User: My target is a DUF7736 domain-containing protein, possibly just one domain of it. Where does this 63-residue minibinder sit on it?

Target: MSEEMTQMPFETHGVLSATTGILMGDILALYHVVSYLLDRPAYTHELVHYGKGVRAALLTCHPELPSEATSENWKQVRDREIQKWGDTMELDPALKGVLADDKDPVSTLREMGFGGAVITVDLKLS

Starting binder: MKFLKKKKKILEGLEEVLKGLSKEEKKRLLKQFKIMFEKAKEPIEKKLKKFPNAQFITIRISN

Co-folded model of the target and the binder:
């Protein structure tokens, strides 16, 4: 077994944002989770477009994670789960690329009803 | 370039992307999308100058 870096840890709140649909912290953590399941960097609209698929795949591999949260209790859900798993957690390696497809990210916007010009922007954070 | 008018069209696009989500899901996600778009203001404005008829802007995060 030669994989020393088989999996980068994920912010726990980002995973919970994906499993519950309620954003629990910085959106960059959600980008990270979605990008892992796509096996490529995700675009803004893809966080929504693939949301149900990402949620379903995460809960299939990690059925112990919460599937629901509300605007009233999300901090309690987040803090409870961080006590369980820590600030970061690993995801099942089977999730890497589980939602990968041949679709161009712009084509998913066409499916969502955007027929006109679309601009892509790369934002480098470091 | 008229920032408010271009921002209005961009905001309408974000609302459309979020259309199928619950009110609770939309609230927090829309706030974070706006923060992300503000972080990317310079490259967005640069591209809107070249493509003023754009209907949507989507952002990819890179390291």
């Amino acid at each position: 077994m030669s994989e020393e870096m088989t999996q980068m840890p994920f912010e726990t709140h980002g995973v919970l944002s994906a499993t519950t649909g309620i954003l629990m912290g910085d959106i960059l953590a959600l980008y990270h989770v979605v990008s892992y399941l796509l096996d490529r960097p995700a675009y803004t609209h893809e966080l929504v477009h693939y949301g149900k698929g990402v949620r379903a795949a995460l809960l299939t591999c990690h059925p112990e994670l919460p599937s629901e949260a509300t605007s009233e209790n999300w901090k309690q859900v987040r803090d409870r789960e961080i006590q369980k798993w820590g600030d970061t957690m690993e995801l099942d390696p089977a999730l890497k690329g589980v939602l990968a497809d041949d679709k161009d990210p712009v084509s998913t916007l066409r499916e969502m009803g955007f027929g006109g010009a679309v601009i892509t922007v790369d934002l480098k954070l470091s | 370039m008229k920032f408010l008018k271009k921002k209005k069209k961009i905001l309408e696009g974000l609302e459309e992307v979020l259309k199928g989500l619950s009110k609770e899901e939309k609230k927090r996600l829309l706030k974070q999308f706006k923060i992300m778009f503000e972080k990317a203001k310079e490259p967005i404005e640069k591209k809107l100058k070249k493509f003023p008829n754009a209907q949507f802007i989507t952002i990819r995060i890179s390291n």

Expert: The binder's strand pairs with target strand V118 to K124 and runs beside target Y43, T44 and H45. Its helices cover hydrophobic target residues including L23, I27, V48 and F114. All structures here are models, so every effect on binding is a prediction, not a measurement.

User: With the start as the running best, how does the binder mutant I59L/R60K fare?

Expert: It ranks far worse. K60 keeps arginine's salt bridge to target D122, and L59 keeps its backbone hydrogen bonds while adding contact with target L123. However, the pose shifts, and the binder's first helix loses contacts with target H45 and V48. The local chemistry doesn't explain so large a drop.

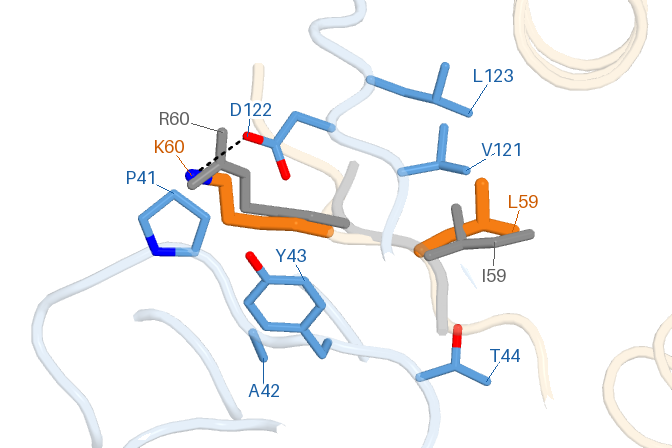
I59L/R60K beside target Y43, T44, D122 and L123, with old side chains gray, new ones orange and target residues blue. Here and below, any dashes link polar atoms that lie close in one sampled model; the text goes by what most predictions agree on, which may be fewer bonds.

User: What about Q55V/F56I?

Expert: This pair is computed to be strongly unfavorable. Valine cannot make glutamine's side-chain hydrogen bond to the backbone of target G116. At the start of the binder's strand, I56 still meets target L109 and F114 but trades H45 for V118. Losing either the polar group or the aromatic ring could matter.

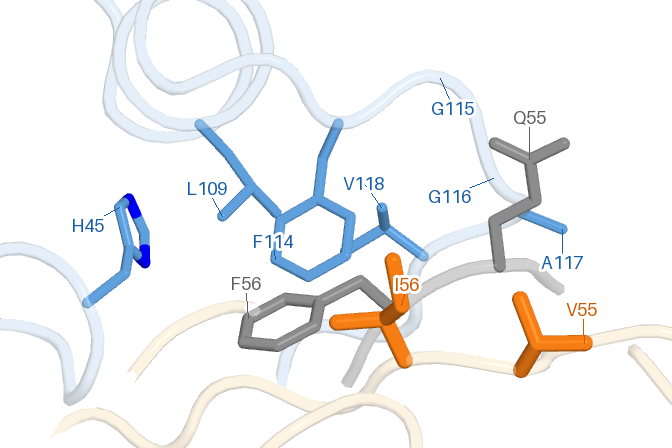
Q55V/F56I near target H45, L109, F114 and G116.

User: And F51W/T58H?

Expert: It ranks far worse, and the mutant cannot be placed reliably on the target. In the running best, binder F51 rests on target I119, while T58 fits among target Y43, H45 and T120, hydrogen bonding to T44 and H45. Histidine may be too large there, though the tryptophan could also contribute.

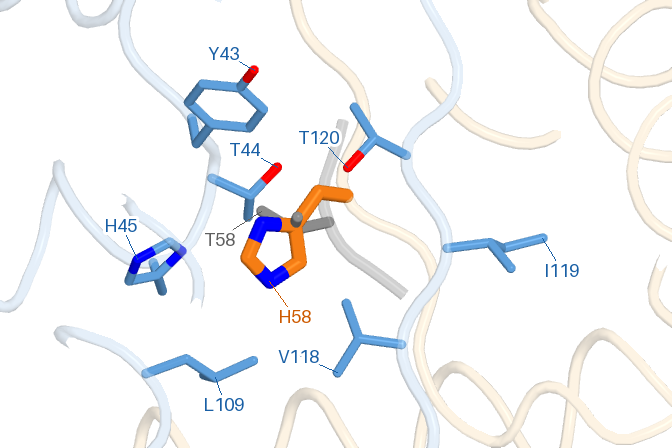
T58H among target Y43, T44, H45 and T120.

User: What does A54F/T58I do?

Expert: The result is strongly unfavorable, again with no dependable pose. Phenylalanine adds bulk where the binder's loop alanine touches target I119. Isoleucine branches like threonine but lacks its hydroxyl, so it plausibly sacrifices hydrogen bonding around target H45.

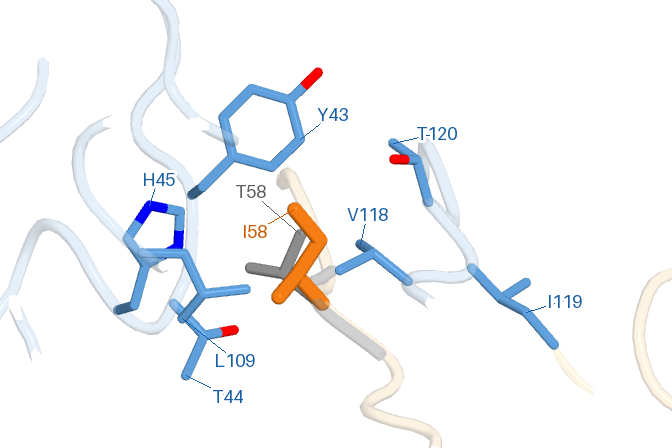
T58I beside target Y43, T44 and H45.

User: How does N53S/F56Y compare?

Expert: It ranks about the same, so the start stays. Either residue at binder position 53 only grazes target A117. Y56 preserves the ring's contacts with target H45, L109 and F114 and adds V118. Binder Q55 loses its bond to target G116, which suggests that bond is dispensable.

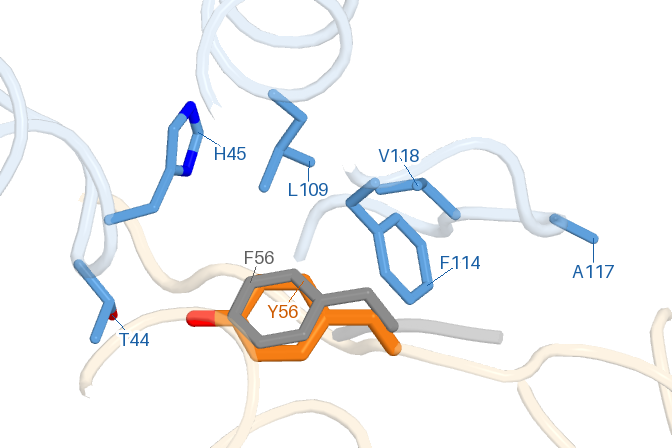
F56Y against target H45, L109, F114 and V118.

User: What happens with E24P/S62D?

Expert: These replacements are computed to be roughly neutral and are not kept. In the binder's second helix, proline only brushes target S71, where glutamate lay against it. At the strand's end, D62 retains backbone pairing with target L123 but loses it with L125. Both edges of the interface seem tolerant.

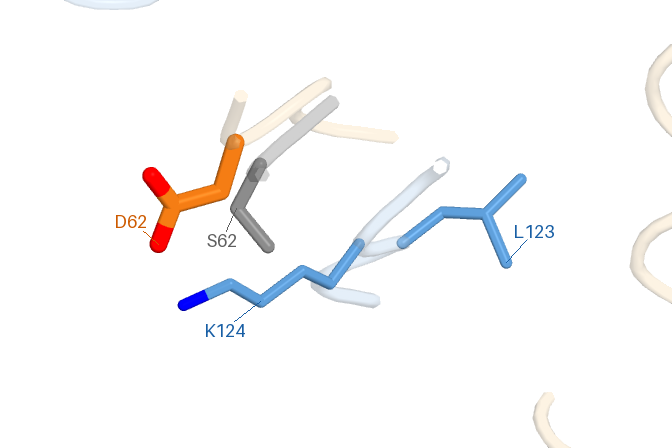
S62D next to target L123 and K124.

User: And L48I/I57T?

Expert: This mutant ranks far worse and has no trustworthy pose. Beforehand, binder L48 leans on target I119 from the second helix, and binder I57 lightly touches target I119 and V121. Isoleucine suits helices less well than leucine, and threonine adds polarity, so either might disturb this hydrophobic cluster.

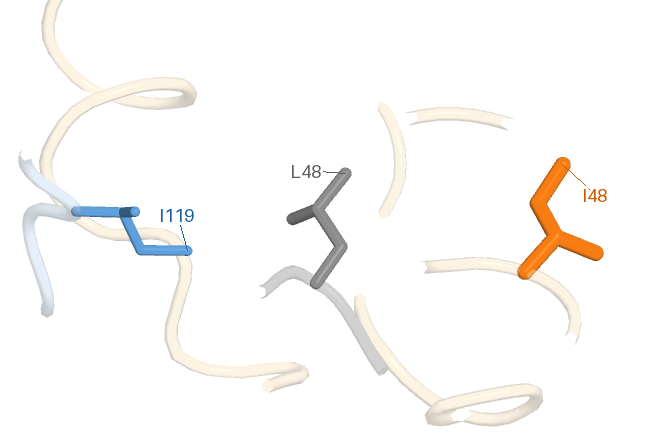
L48I near target I119, with the mutant laid onto the earlier design's pose.

User: Where does M36I/T58H land?

Expert: It ranks far worse, with its placement uncertain. Binder M36 originally touches target L28, and what isoleucine does there is unknown. Both mutants containing T58H fare alike, pointing toward the loss of threonine's snug polar fit, although neither isolates it.

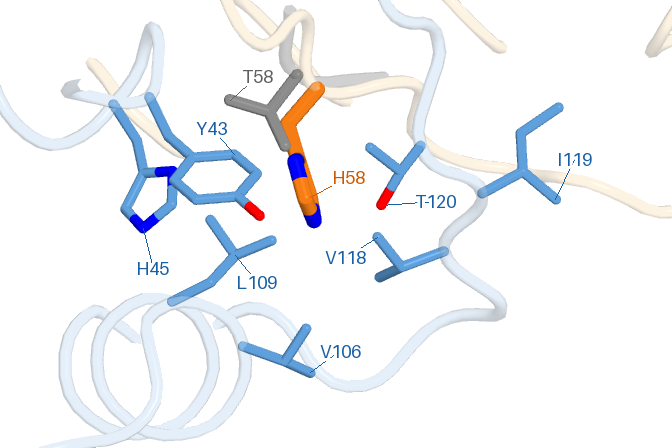
T58H surrounded by target Y43, H45, L109 and T120.

User: What about E25Q/L29F?

Expert: It ranks better and becomes the running best. Both positions lie in the second helix. Where glutamate touched target G21, Q25 meets target I22 and hydrogen bonds to the backbone of L23. F29 lies against target L23, I27 and L30, which leucine scarcely reached. The gain could come from the new bond, the removed charge or the fuller packing.

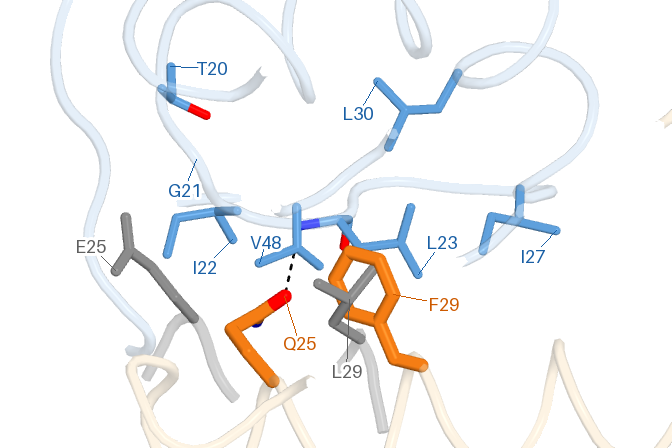
E25Q/L29F beside target G21, I22, L23, I27 and L30.

User: From there, how does F29W/I61W do?

Expert: The ranking hardly moves, and neither is carried forward. W29 extends to target L47 and V48, while W61 meets the same target residues as isoleucine: L28, Y31, L123 and L125. There appears to be room for large rings, but no net reward.

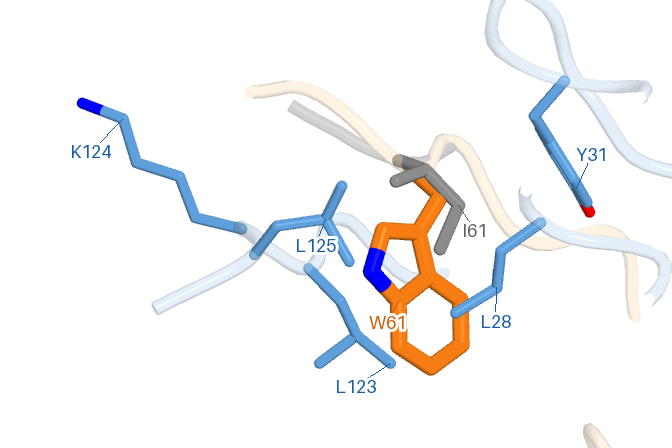
I61W among target L28, Y31, L123 and L125.

User: And V17W/R60V?

Expert: Together they are computed to be highly unfavorable. V60 keeps the strand pairing but loses arginine's salt bridge to target D122 and hydrogen bond to Y43. In the first helix, W17 adds target F114 to valine's contacts with H45 and M112. The cost of that bulk cannot be separated from that of the lost polar contacts.

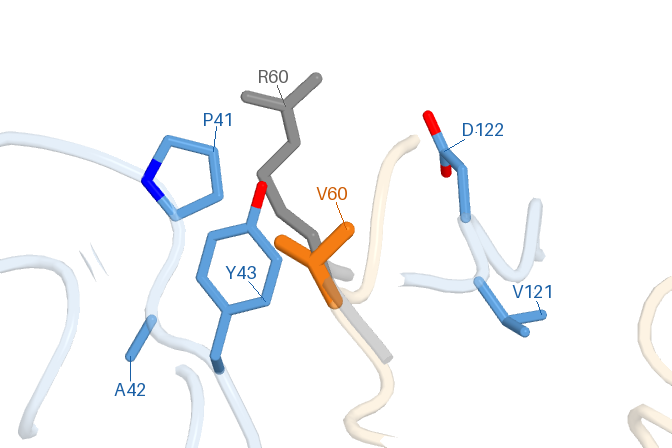
R60V near target P41, Y43 and D122.

User: What comes of Q55I/T58Y?

Expert: It ranks far worse. I55 retains backbone pairing with target A117 but loses glutamine's additional bond there. Y58 reaches target L109 and V118, giving up threonine's contact with T120 and hydrogen bonds to T44 and H45. As with the other replacements at binder position 58, a larger side chain seems a poor substitute.

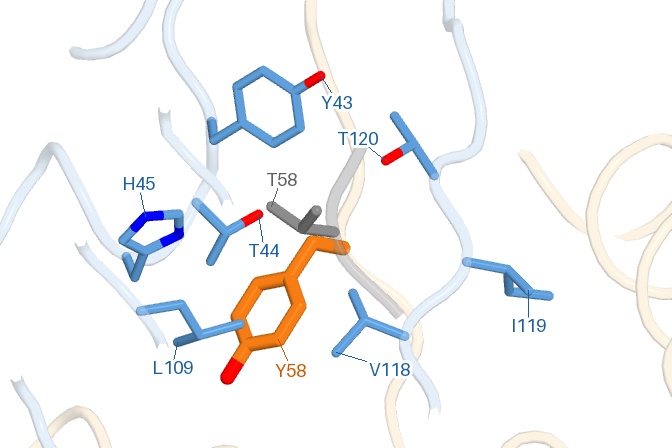
T58Y among target T44, H45, L109 and V118.

User: How about Q32Y/N63I?

Expert: That mutant ranks worse. Binder Y32 spreads onto target G25 and D26 but loses glutamine's hydrogen bond to the backbone of target I27. The binder's terminal residue, formerly just brushing target K124 and L125, now contacts target H32. The added packing may not repay the lost bond.

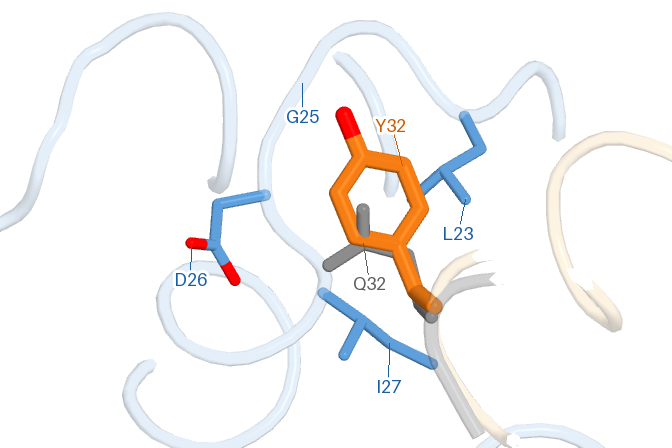
Q32Y beside target L23, G25, D26 and I27.

User: What is the effect of F29L/M36L?

Expert: It is computed to be favorable, giving a new running best that carries E25Q/M36L. Binder position 29 returns to leucine and gives up most of its packing, while L36 contacts target Y31 in place of methionine's I27 and L28. Leucine's lower flexibility may suit position 36, but the contacts offer no clear explanation.

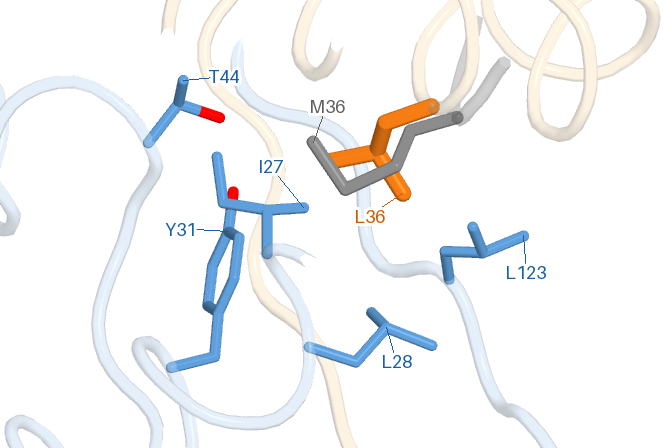
M36L near target I27, L28 and Y31.

User: And F51W/I59L?

Expert: This pair ranks worse. W51 rests on target I119 just as phenylalanine does. L59 gains contact with target V121 but loses the backbone hydrogen bond to target Y31. Both mutants containing I59L fall behind, so isoleucine's preference for strands may matter.

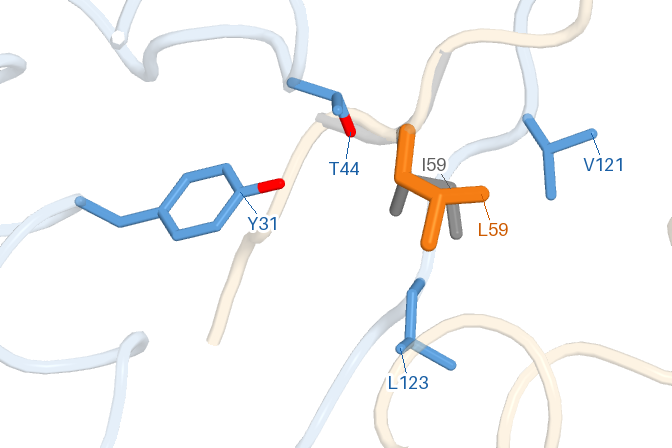
I59L among target Y31, T44, V121 and L123.

User: How does I57A/I61P fare?

Expert: It ranks better, and both replacements join the running best. A57 sits against target I119, which isoleucine only skimmed. P61 keeps target L28, Y31 and L125 but releases L123, which binder I59 now touches. Smaller side chains may let the strand settle more comfortably, though neither replacement is tested alone.

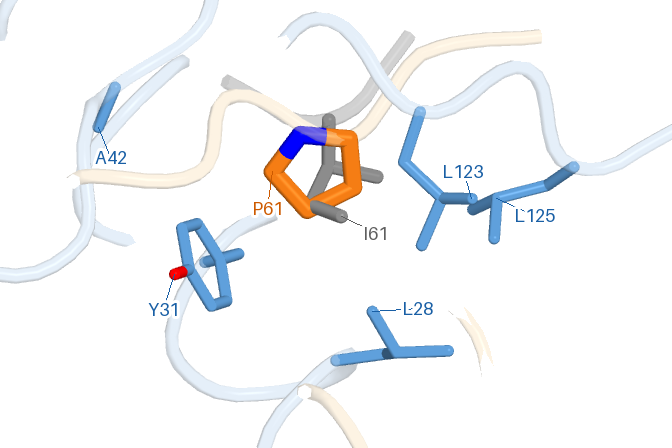
I61P beside target L28, Y31, L123 and L125.

User: What about R28I/L29F?

Expert: It comes out roughly level and is not kept. Binder I28 preserves contact with target L23 and W74 but lacks arginine's hydrogen bond to the L23 backbone. F29 packs against target L23, I27, T44 and L47, while binder F33 loses I27 and L47. The two rings may compete for one surface.

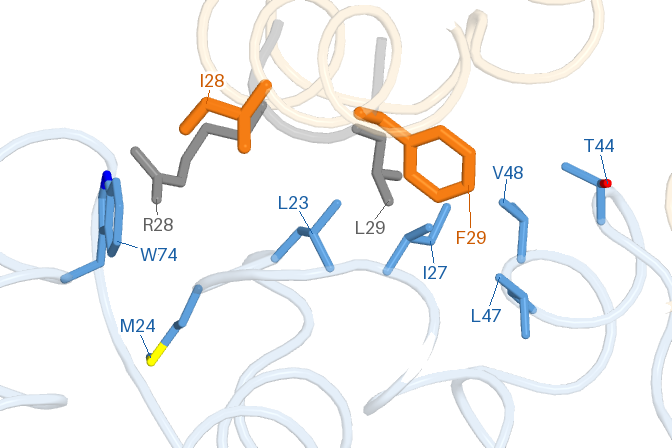
R28I/L29F near target L23, I27, L47 and W74.

User: What does I44M/L48R do?

Expert: It is computed to be strongly unfavorable. Binder M44 maintains isoleucine's contact with target V121, but R48 hardly reaches target I119, which leucine covered. A charged side chain probably suits this hydrophobic spot poorly, though methionine may share the blame.

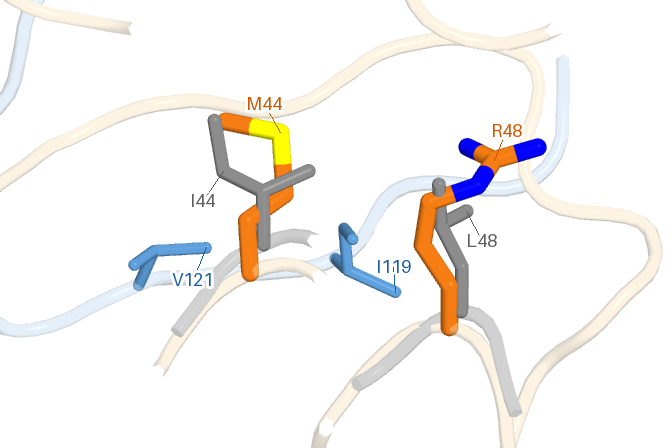
I44M/L48R beside target I119 and V121.

User: And F51W/R60M?

Expert: It ranks about the same, leaving the running best in place. W51 still touches target I119. M60 loses the salt bridge to target D122 and the hydrogen bond to Y43, yet lies along both and keeps the backbone pairing. Those side-chain bonds therefore seem dispensable in this setting.

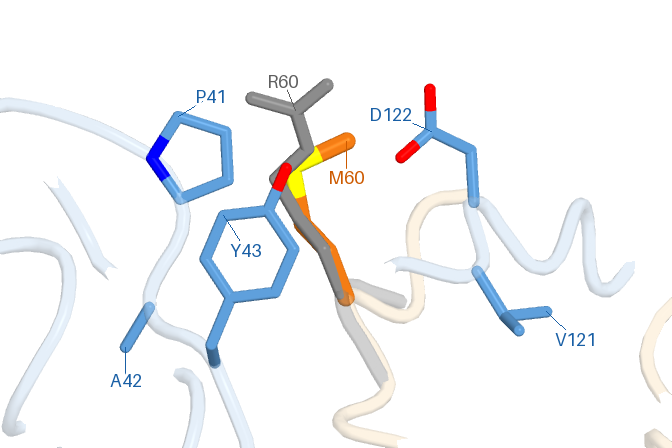
R60M against target P41, Y43 and D122.

User: Which design is best overall?

Expert: The one carrying E25Q/M36L/I57A/I61P, which ranks far better than the start and has a confidently predicted interface.

Its sequence is: MKFLKKKKKILEGLEEVLKGLSKEQKKRLLKQFKILFEKAKEPIEKKLKKFPNAQFATIRPSN

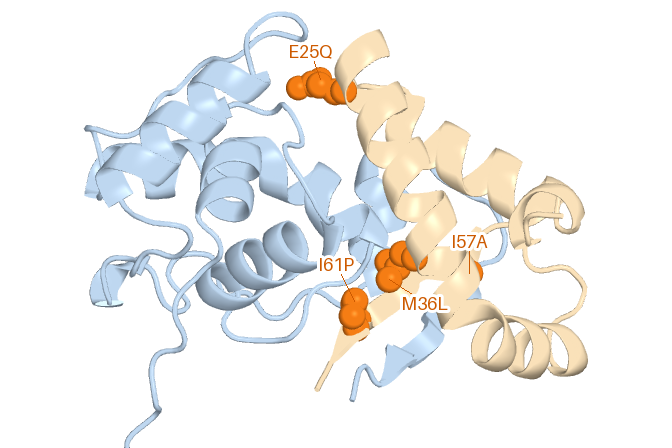
The whole final complex, with the target pale blue, the binder pale orange and side chains that differ from the start as orange spheres.

User: What does this target want from a binder?

Expert: The predictions favor a binder segment, positions 55 to 62, whose backbone pairs with target A117 to L125 and also bonds to target T44. Within it they favor an aromatic ring at 56 against target L109 and F114, threonine at 58 bonding to target T44 and H45, and isoleucine at 59. Compact alanine and proline do well together at 57 and 61. Position 60 accepts arginine or methionine along target P41 and Y43, and a positive charge there is no guarantee.

In the binder's second helix, the favored design has glutamines at 25 and 32 bonding to the target's backbone, F33 and L36 covering target I27 and Y31, and leucine at 48 against target I119. Extra bulk at binder position 29 brings no consistent gain.

The predictions argue most against replacing binder T58 or L48, and also against I59L and removing the ring at 56. Because the replacements come in pairs, each preference at a single position remains an inference.